The binder, a nanobody, covers a largely helical patch bordered by loops on a bacterial VapC family toxin from a type II toxin-antitoxin system. All structures are computed, and each shift in binding is a prediction that no measurement has confirmed.

Target sequence: MKLLLDTHVFLWAMEGGGRLRPAAIELITDSSNDLFLSVISVWEIGIKTAIGKLRAPGDIEGGMRALGAAPVAMELPHALQAARLPLHHRDPFDRLIVAQAIVEQMPLVTRDHVLASYGVSIIAA

Starting nanobody: QVQLVESGGALVQPGGSLRLSCAASGFISSFKLIRWYRQAPGKEREWVAGMLVPESYTSYEDSVKGRFTISRDDARNTVYLQMNSLKPEDTAVYYCNVARGREYWGQGTQVTVSS

Structure prediction before any mutation:
Amino acid sequence: MKLLLDTHVFLWAMEGGGRLRPAAIELITDSSNDLFLSVISVWEIGIKTAIGKLRAPGDIEGGMRALGAAPVAMELPHALQAARLPLHHRDPFDRLIVAQAIVEQMPLVTRDHVLASYGVSIIAA
Amino acid sequence: QVQLVESGGALVQPGGSLRLSCAASGFISSFKLIRWYRQAPGKEREWVAGMLVPESYTSYEDSVKGRFTISRDDARNTVYLQMNSLKPEDTAVYYCNVARGREYWGQGTQVTVSS
Repeated sequence: MKLLLDTHVFLWAMEGGGRLRPAAIELITDSSNDLFLSVISVWEIGIKTAIGKLRAPGDIEGGMRALGAAPVAMELPHALQAARLPLHHRDPFDRLIVAQAIVEQMPLVTRDHVLASYGVSIIAA
Repeated sequence: QVQLVESGGALVQPGGSLRLSCAASGFISSFKLIRWYRQAPGKEREWVAGMLVPESYTSYEDSVKGRFTISRDDARNTVYLQMNSLKPEDTAVYYCNVARGREYWGQGTQVTVSS
């Protein structure tokens, strides 16, 4: 199964998964699942770390390799989908990541229950 | 079925050091995630340290950073936790955990830090 990790789920997995539910740990460590991280999450980490709103490991690419998470590039259909989302959630990073999950038909692994209101398949973290 | 057996827990004075071991019945290099947890009396089990395999990407809970080191020996199928500068608040049962689609837990080893 192809799994899109939201930004915090990726960071929690990089930090040993202590903040993840057992079911999420099992999904992320199951070799039958393919893990993905949006390039929007990489940018979100960079911006929020720079303004003091996030603490993150210094080697995001190394963390992606260690976890086996492949990048999802930003494409025009993702931007168009994000622009059409209802305003249930205002965070532009989350809106783009949700849009990518919808367009790419991937379940989104997240703890943010509000994102389910966009009609994307949610896996609770 | 994977079996994990922790050992090395002891009574230690504050400021002391201890090395915990976790022997695995299977190949530890086949797991994606290797972790140490601890549980103090009357508290919930908490994550202490983790390692992503095979790259050995390590991470630590804030209160143990710089004092604890997770490592592994693939030839011996053993995971280690080196604990330095031990404090009374480190007193707990320490558990080894590994994950590959399923999680596996050891029975735990008691660490007591007391003067």

Numbering runs sequentially along each chain, without an antibody scheme. Edited residues belong to the binder, and the residues they contact belong to the target. Each step modifies the best design so far, called the current lead.

Step 1 combines E55D in CDR2 with A99G in CDR3. Glu55 rests against target Ala66, and Ala99 against Thr29. By the model, the variant is far less likely to bind. Asp55 only grazes Gly62, Arg65 and Ala66, and Gly99 hardly reaches Thr29. Each edit removes a carbon, probably loosening the fit, and neither is kept.

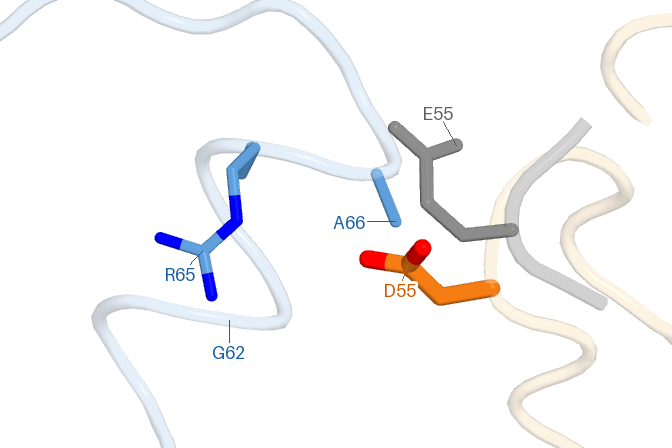
E55D beside target Gly62, Arg65 and Ala66, with the old side chain gray, the new one orange and the target blue. In every panel, a dashed line is a polar contact in that particular model; only those that persist from model to model count as bonds in the text.

Step 2 makes Y57F in CDR2 and R102Y in CDR3. Tyr57 lies against target Met14, Gly62, Gly63 and Ala66, while Arg102 just brushes Glu26. The model finds binding less likely, and the current lead stands. Phe57 trades Ala66 for Pro57, Tyr102 stays peripheral, and binder Ser59 loses its hydrogen bond to the Gly16 backbone. Without its hydroxyl, the ring may sit less well.

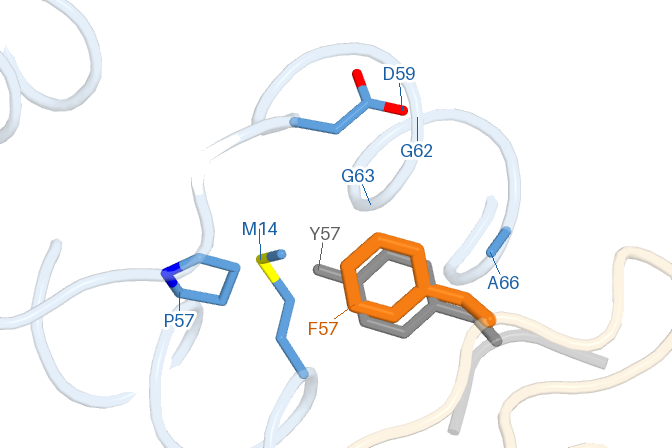
Y57F with target Met14, Pro57, Gly62, Gly63 and Ala66.

Step 3 introduces R100A and G101I in CDR3. Arg100 skims target Thr29, to which Gly101 hydrogen-bonds through its backbone. Binding becomes far less likely in the model, and both edits are dropped. No reliable bound arrangement emerges. A branched side chain may obstruct the close approach that glycine allows.

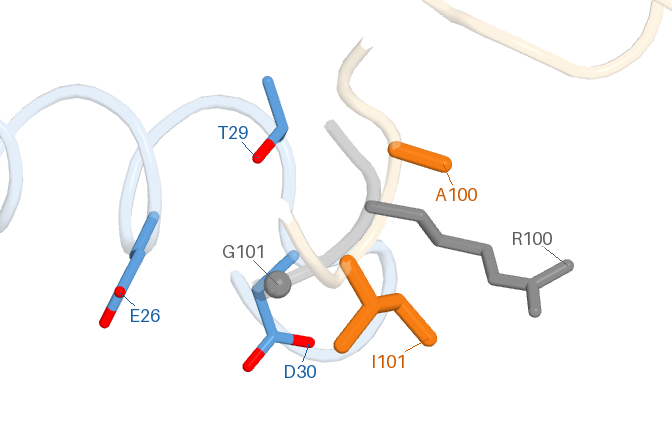
G101I and R100A near target Glu26, Thr29 and Asp30.

Step 4 pairs L33F in CDR1 with G101F. Leu33 contacts target Gly16, Ile25 and Thr29, next to the bonds Gly101 makes with Thr29. The pair is discarded as far less likely to bind, by the model. The binder cannot be placed with confidence, perhaps because either ring crowds this close-fitting region.

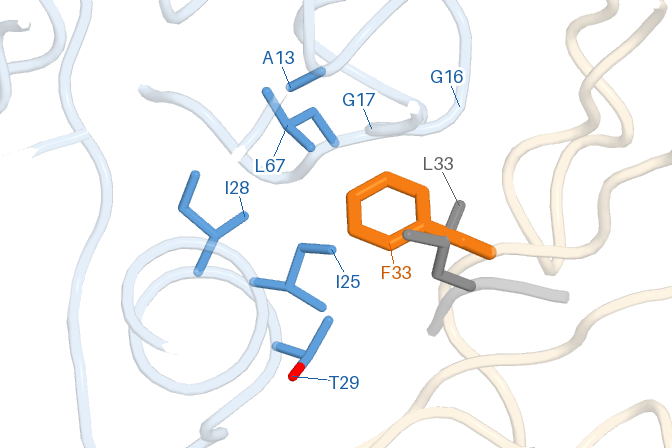
L33F with target Gly16, Ile25, Ile28 and Thr29.

Step 5 tests R35H in CDR1 and L52V in CDR2. Arg35 leans on target Ile25, and Leu52 on Ala66 and Leu67. The model rates this design less likely to bind, so it is set aside. His35 hydrogen-bonds to the Gly16 backbone and Val52 adds Met14, but binder Leu33 leaves Gly16 and Ile25. The lost nonpolar packing may outweigh these gains.

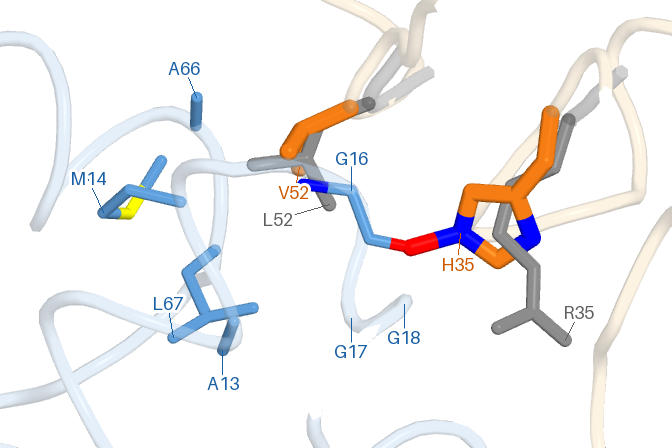
L52V and R35H with target Met14, Gly16, Ala66 and Leu67.

Step 6 brings R35N and G101P, replacing the arginine on target Ile25 and the glycine bonded to Thr29. By the model, binding is far less likely, and the current lead is unchanged. The complex has no dependable geometry. Proline lacks an amide hydrogen and constrains the loop, which could disrupt the Thr29 bonds, although Asn35 may contribute.

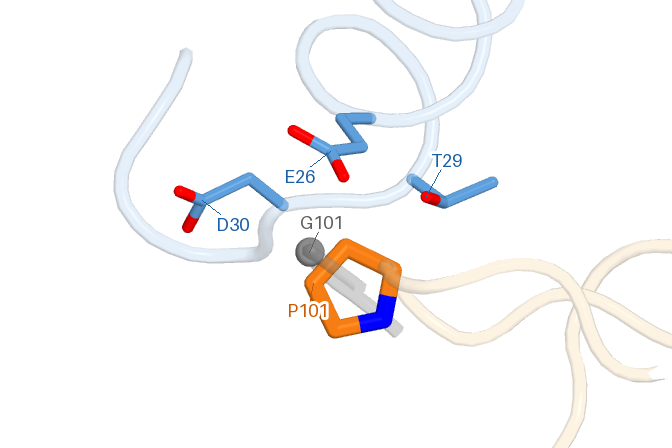
G101P near target Glu26, Thr29 and Asp30.

Step 7 joins L52V to Y57H. Leu52 touches target Ala66 and Leu67, and Tyr57 spans Met14, Gly62, Gly63 and Ala66. The result, less likely to bind by the model, is not retained. Val52 again adds Met14. His57 hydrogen-bonds to the Met14 backbone but gives up the other partners, suggesting that this bond cannot replace broad coverage.

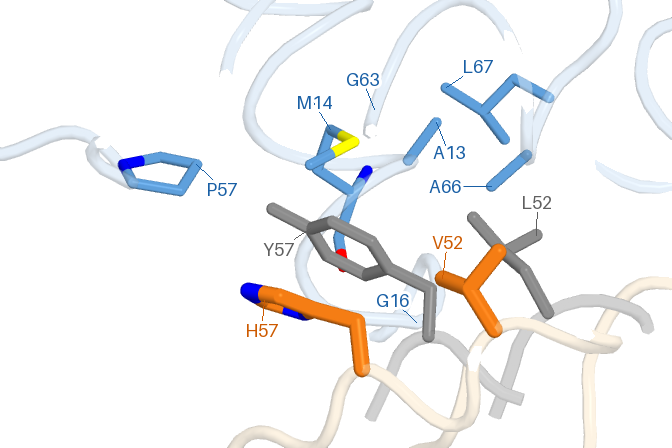
Y57H and L52V with target Met14, Gly63, Ala66 and Leu67.

Step 8 applies L52Q and R102K, where leucine meets target Ala66 and Leu67 and arginine grazes Glu26. The model makes this variant far less likely to bind, and it goes no further. Its placement is uncertain. A polar amide on a nonpolar patch seems a likelier cause than the conservative lysine.

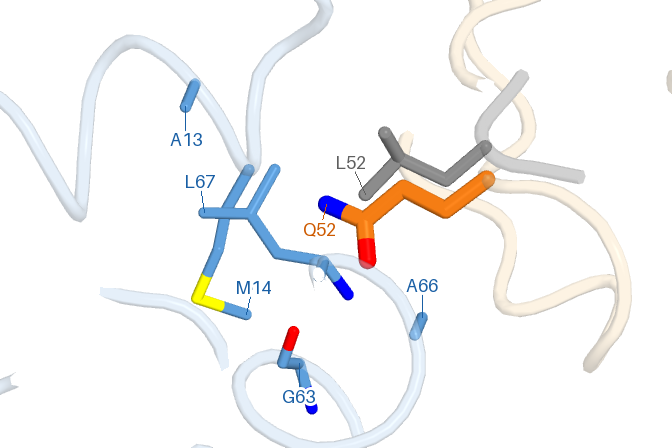
L52Q with target Met14, Ala66 and Leu67.

Step 9 makes A99T and R100I. Ala99 sits on target Thr29, which Arg100 only skims. Binding is far less likely by the model, so the current lead remains. No trustworthy complex forms, possibly because adjacent beta-branched residues distort CDR3.

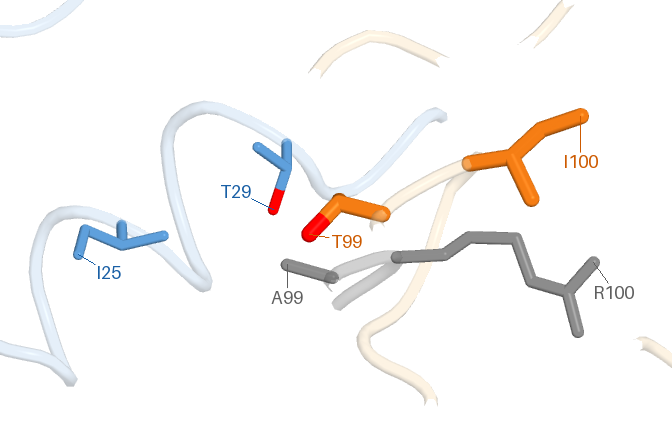
A99T and R100I near target Ile25 and Thr29.

Step 10 combines K32F in CDR1 with E55R. Lys32 hydrogen-bonds to the backbones of target Ile28 and Leu67 and contacts Thr29, while Glu55 touches Ala66. The model judges the pair far less likely to bind, and both are rejected. The binding mode is unresolved. Phenylalanine cannot make lysine's bonds, and the new arginine may repel target Arg65.

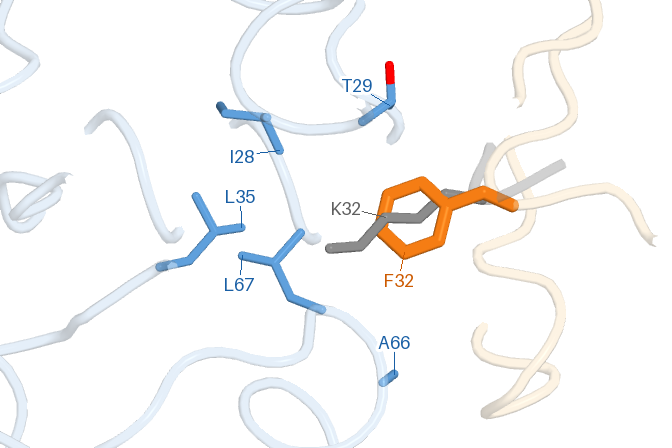
K32F, overlaid on the current lead's pose, with target Ile28, Thr29 and Leu67.

Step 11 introduces L52N and E55M. Both original residues touch target Ala66, and Leu52 also meets Leu67. This design is far less likely to bind, by the model, and is abandoned. Again there is no credible placement. As with glutamine, a polar residue at 52 may suit the patch poorly, though methionine's share is unknown.

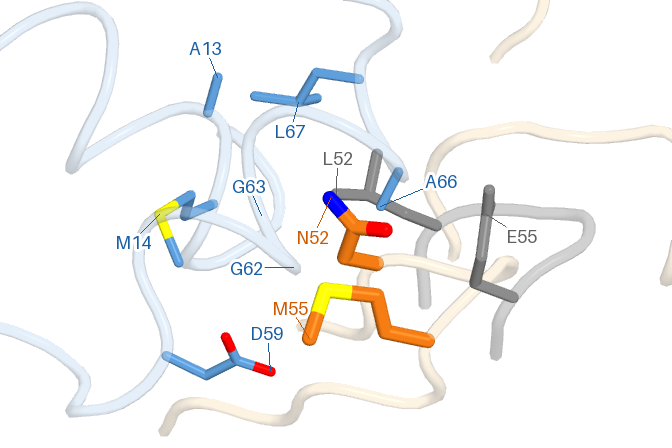
L52N and E55M with target Met14, Gly63, Ala66 and Leu67.

Step 12 pairs L52V with Y57T, altering the leucine on target Ala66 and Leu67 and the tyrosine on Met14, Gly62, Gly63 and Ala66. The model finds binding far less likely, leaving the current lead in place. Val52 behaves as before and binder Glu55 gains a salt bridge to target Arg65, but Thr57 makes no lasting contact. Since step 7 shares Val52, the steeper decline points to the loss of a ring at 57.

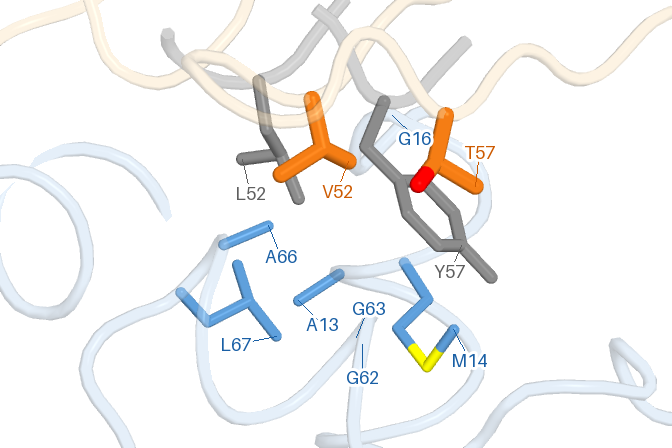
L52V and Y57T with target Met14, Gly62, Gly63, Ala66 and Leu67.

Step 13 tests Y57W and R100K. Tyr57 covers target Met14, Gly62, Gly63 and Ala66, and Arg100 brushes Thr29. By the model, the variant is more likely to bind, and it becomes the current lead. Trp57 keeps tyrosine's partners, adds target Pro57 and Asp59, and hydrogen-bonds to the Met14 backbone. Lys100 merely grazes Thr29 and Ser31. The broad indole with its NH donor is the probable source of the gain, though the edits are not tested separately.

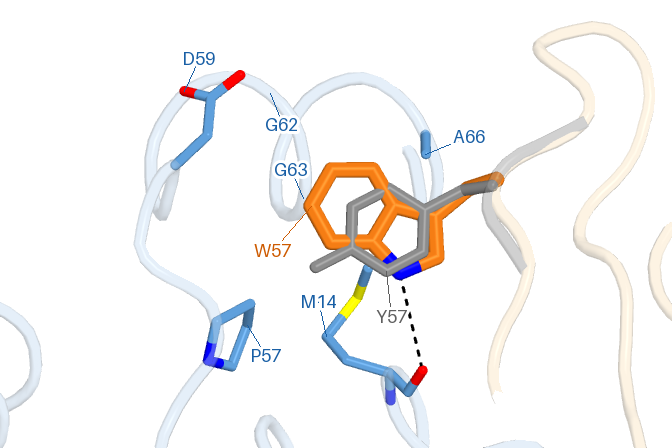
Y57W with target Met14, Pro57, Asp59, Gly62, Gly63 and Ala66.

Step 14 makes L52W and P54A in CDR2. Leu52 now touches target Met14, Ala66 and Leu67, while Pro54 has no persistent partner. The model rates binding more likely, and both edits carry forward. Trp52 extends to Ala13, Ile28 and Thr29 and hydrogen-bonds to the Ala13 backbone. Ala54 settles on Ala66, and binder Glu55 forms a salt bridge with target Arg65. Binder Lys32 loses its backbone bonds, but fuller coverage of the nonpolar patch, perhaps helped by a more flexible loop, appears to compensate.

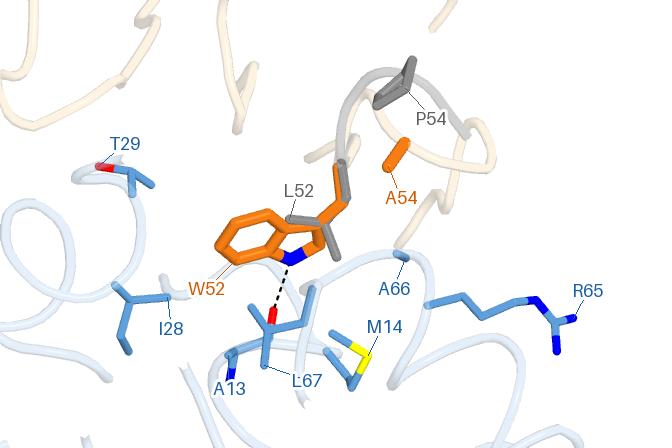
L52W and P54A with target Ala13, Met14, Ile28, Thr29, Ala66 and Leu67.

Step 15 combines R35Y with E103L in CDR3. Both original residues touch target Ile25, and Glu103 lies near the like-charged Glu26. The design is less likely to bind, by the model, and is not adopted. Leu103 contacts Pro22, Ile25 and Glu26 and adds a backbone hydrogen bond to Glu26. Tyr35 moves to Gly17, however, and binder Leu33 leaves Ile25. That loss, also seen with His35, may cancel the gains.

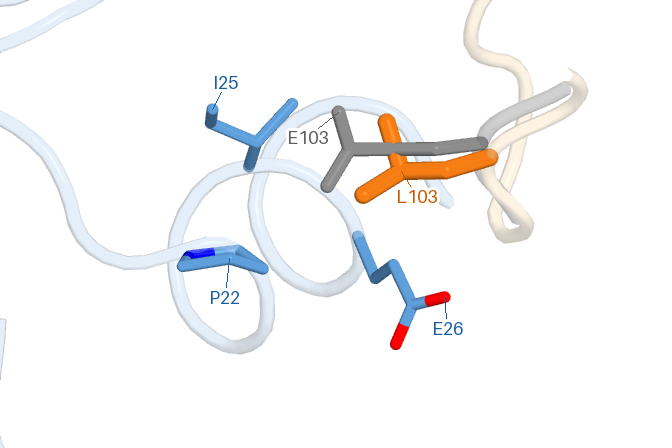
E103L with target Pro22, Ile25 and Glu26.

Step 16 introduces K32S and, in CDR2, S59Y. Lys32 rests on target Thr29, and Ser59 hydrogen-bonds to the backbones of Glu15 and Gly16. Binding is far less likely in the model, and the current lead stays. Ser32 keeps Thr29 and Tyr59 touches Glu15, but the hydrogen bonds vanish. So do the salt bridges from binder Glu55 and Asp62 to target Arg65 and Arg55, respectively. Tyrosine may be too bulky for serine's place.

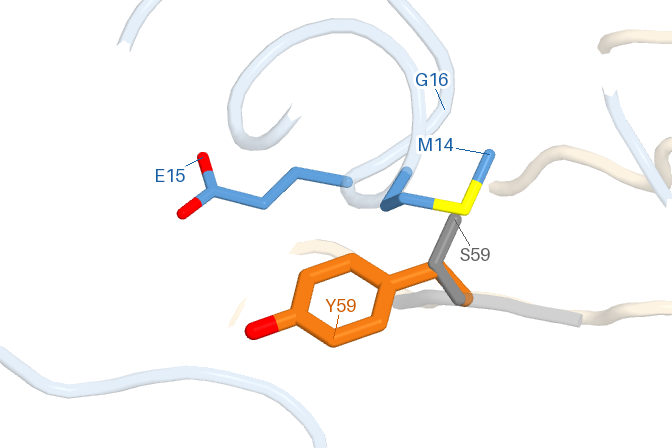
S59Y with target Met14, Glu15 and Gly16.

The best design overall comes from step 14 and carries L52W, P54A, Y57W and R100K. By the model, it is far more likely to bind than the starting nanobody, and its interface is confidently predicted.

Final nanobody: QVQLVESGGALVQPGGSLRLSCAASGFISSFKLIRWYRQAPGKEREWVAGMWVAESWTSYEDSVKGRFTISRDDARNTVYLQMNSLKPEDTAVYYCNVAKGREYWGQGTQVTVSS

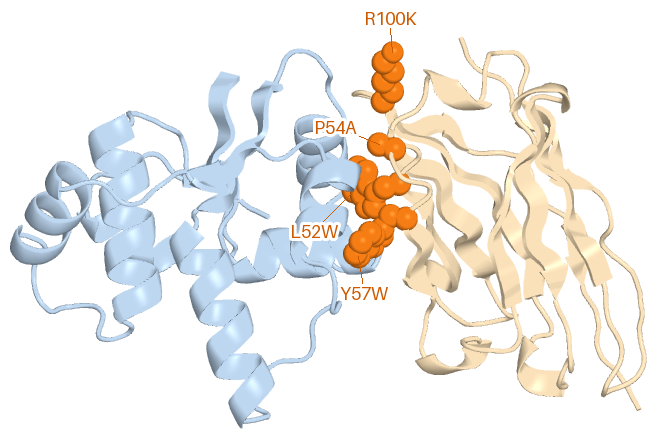
The final complex, with the target pale blue, the binder pale orange and the side chains that differ from the start as orange spheres.

Against this target, the predictions favor tryptophan at binder positions 52 and 57, covering the surface around target Met14, Ala66 and Leu67 and hydrogen-bonding to the exposed backbone of Ala13 and Met14. They favor small binder residues where the chains come close: Ala54 on Ala66, Ser59 at the Glu15–Gly16 backbone, and Ala99 and Gly101 at Thr29. Binder Leu33 and Arg35 hold target Ile25, framework Trp47 covers Glu15, Gly16 and Gly18, and the acidic Glu55 and Asp62 meet target arginines. Because every step pairs two edits, single-residue preferences remain inferences. The predictions argue against smaller or amide side chains at 52, smaller ones at 57, bulk at 59, and replacing Arg35, Glu55 or Gly101.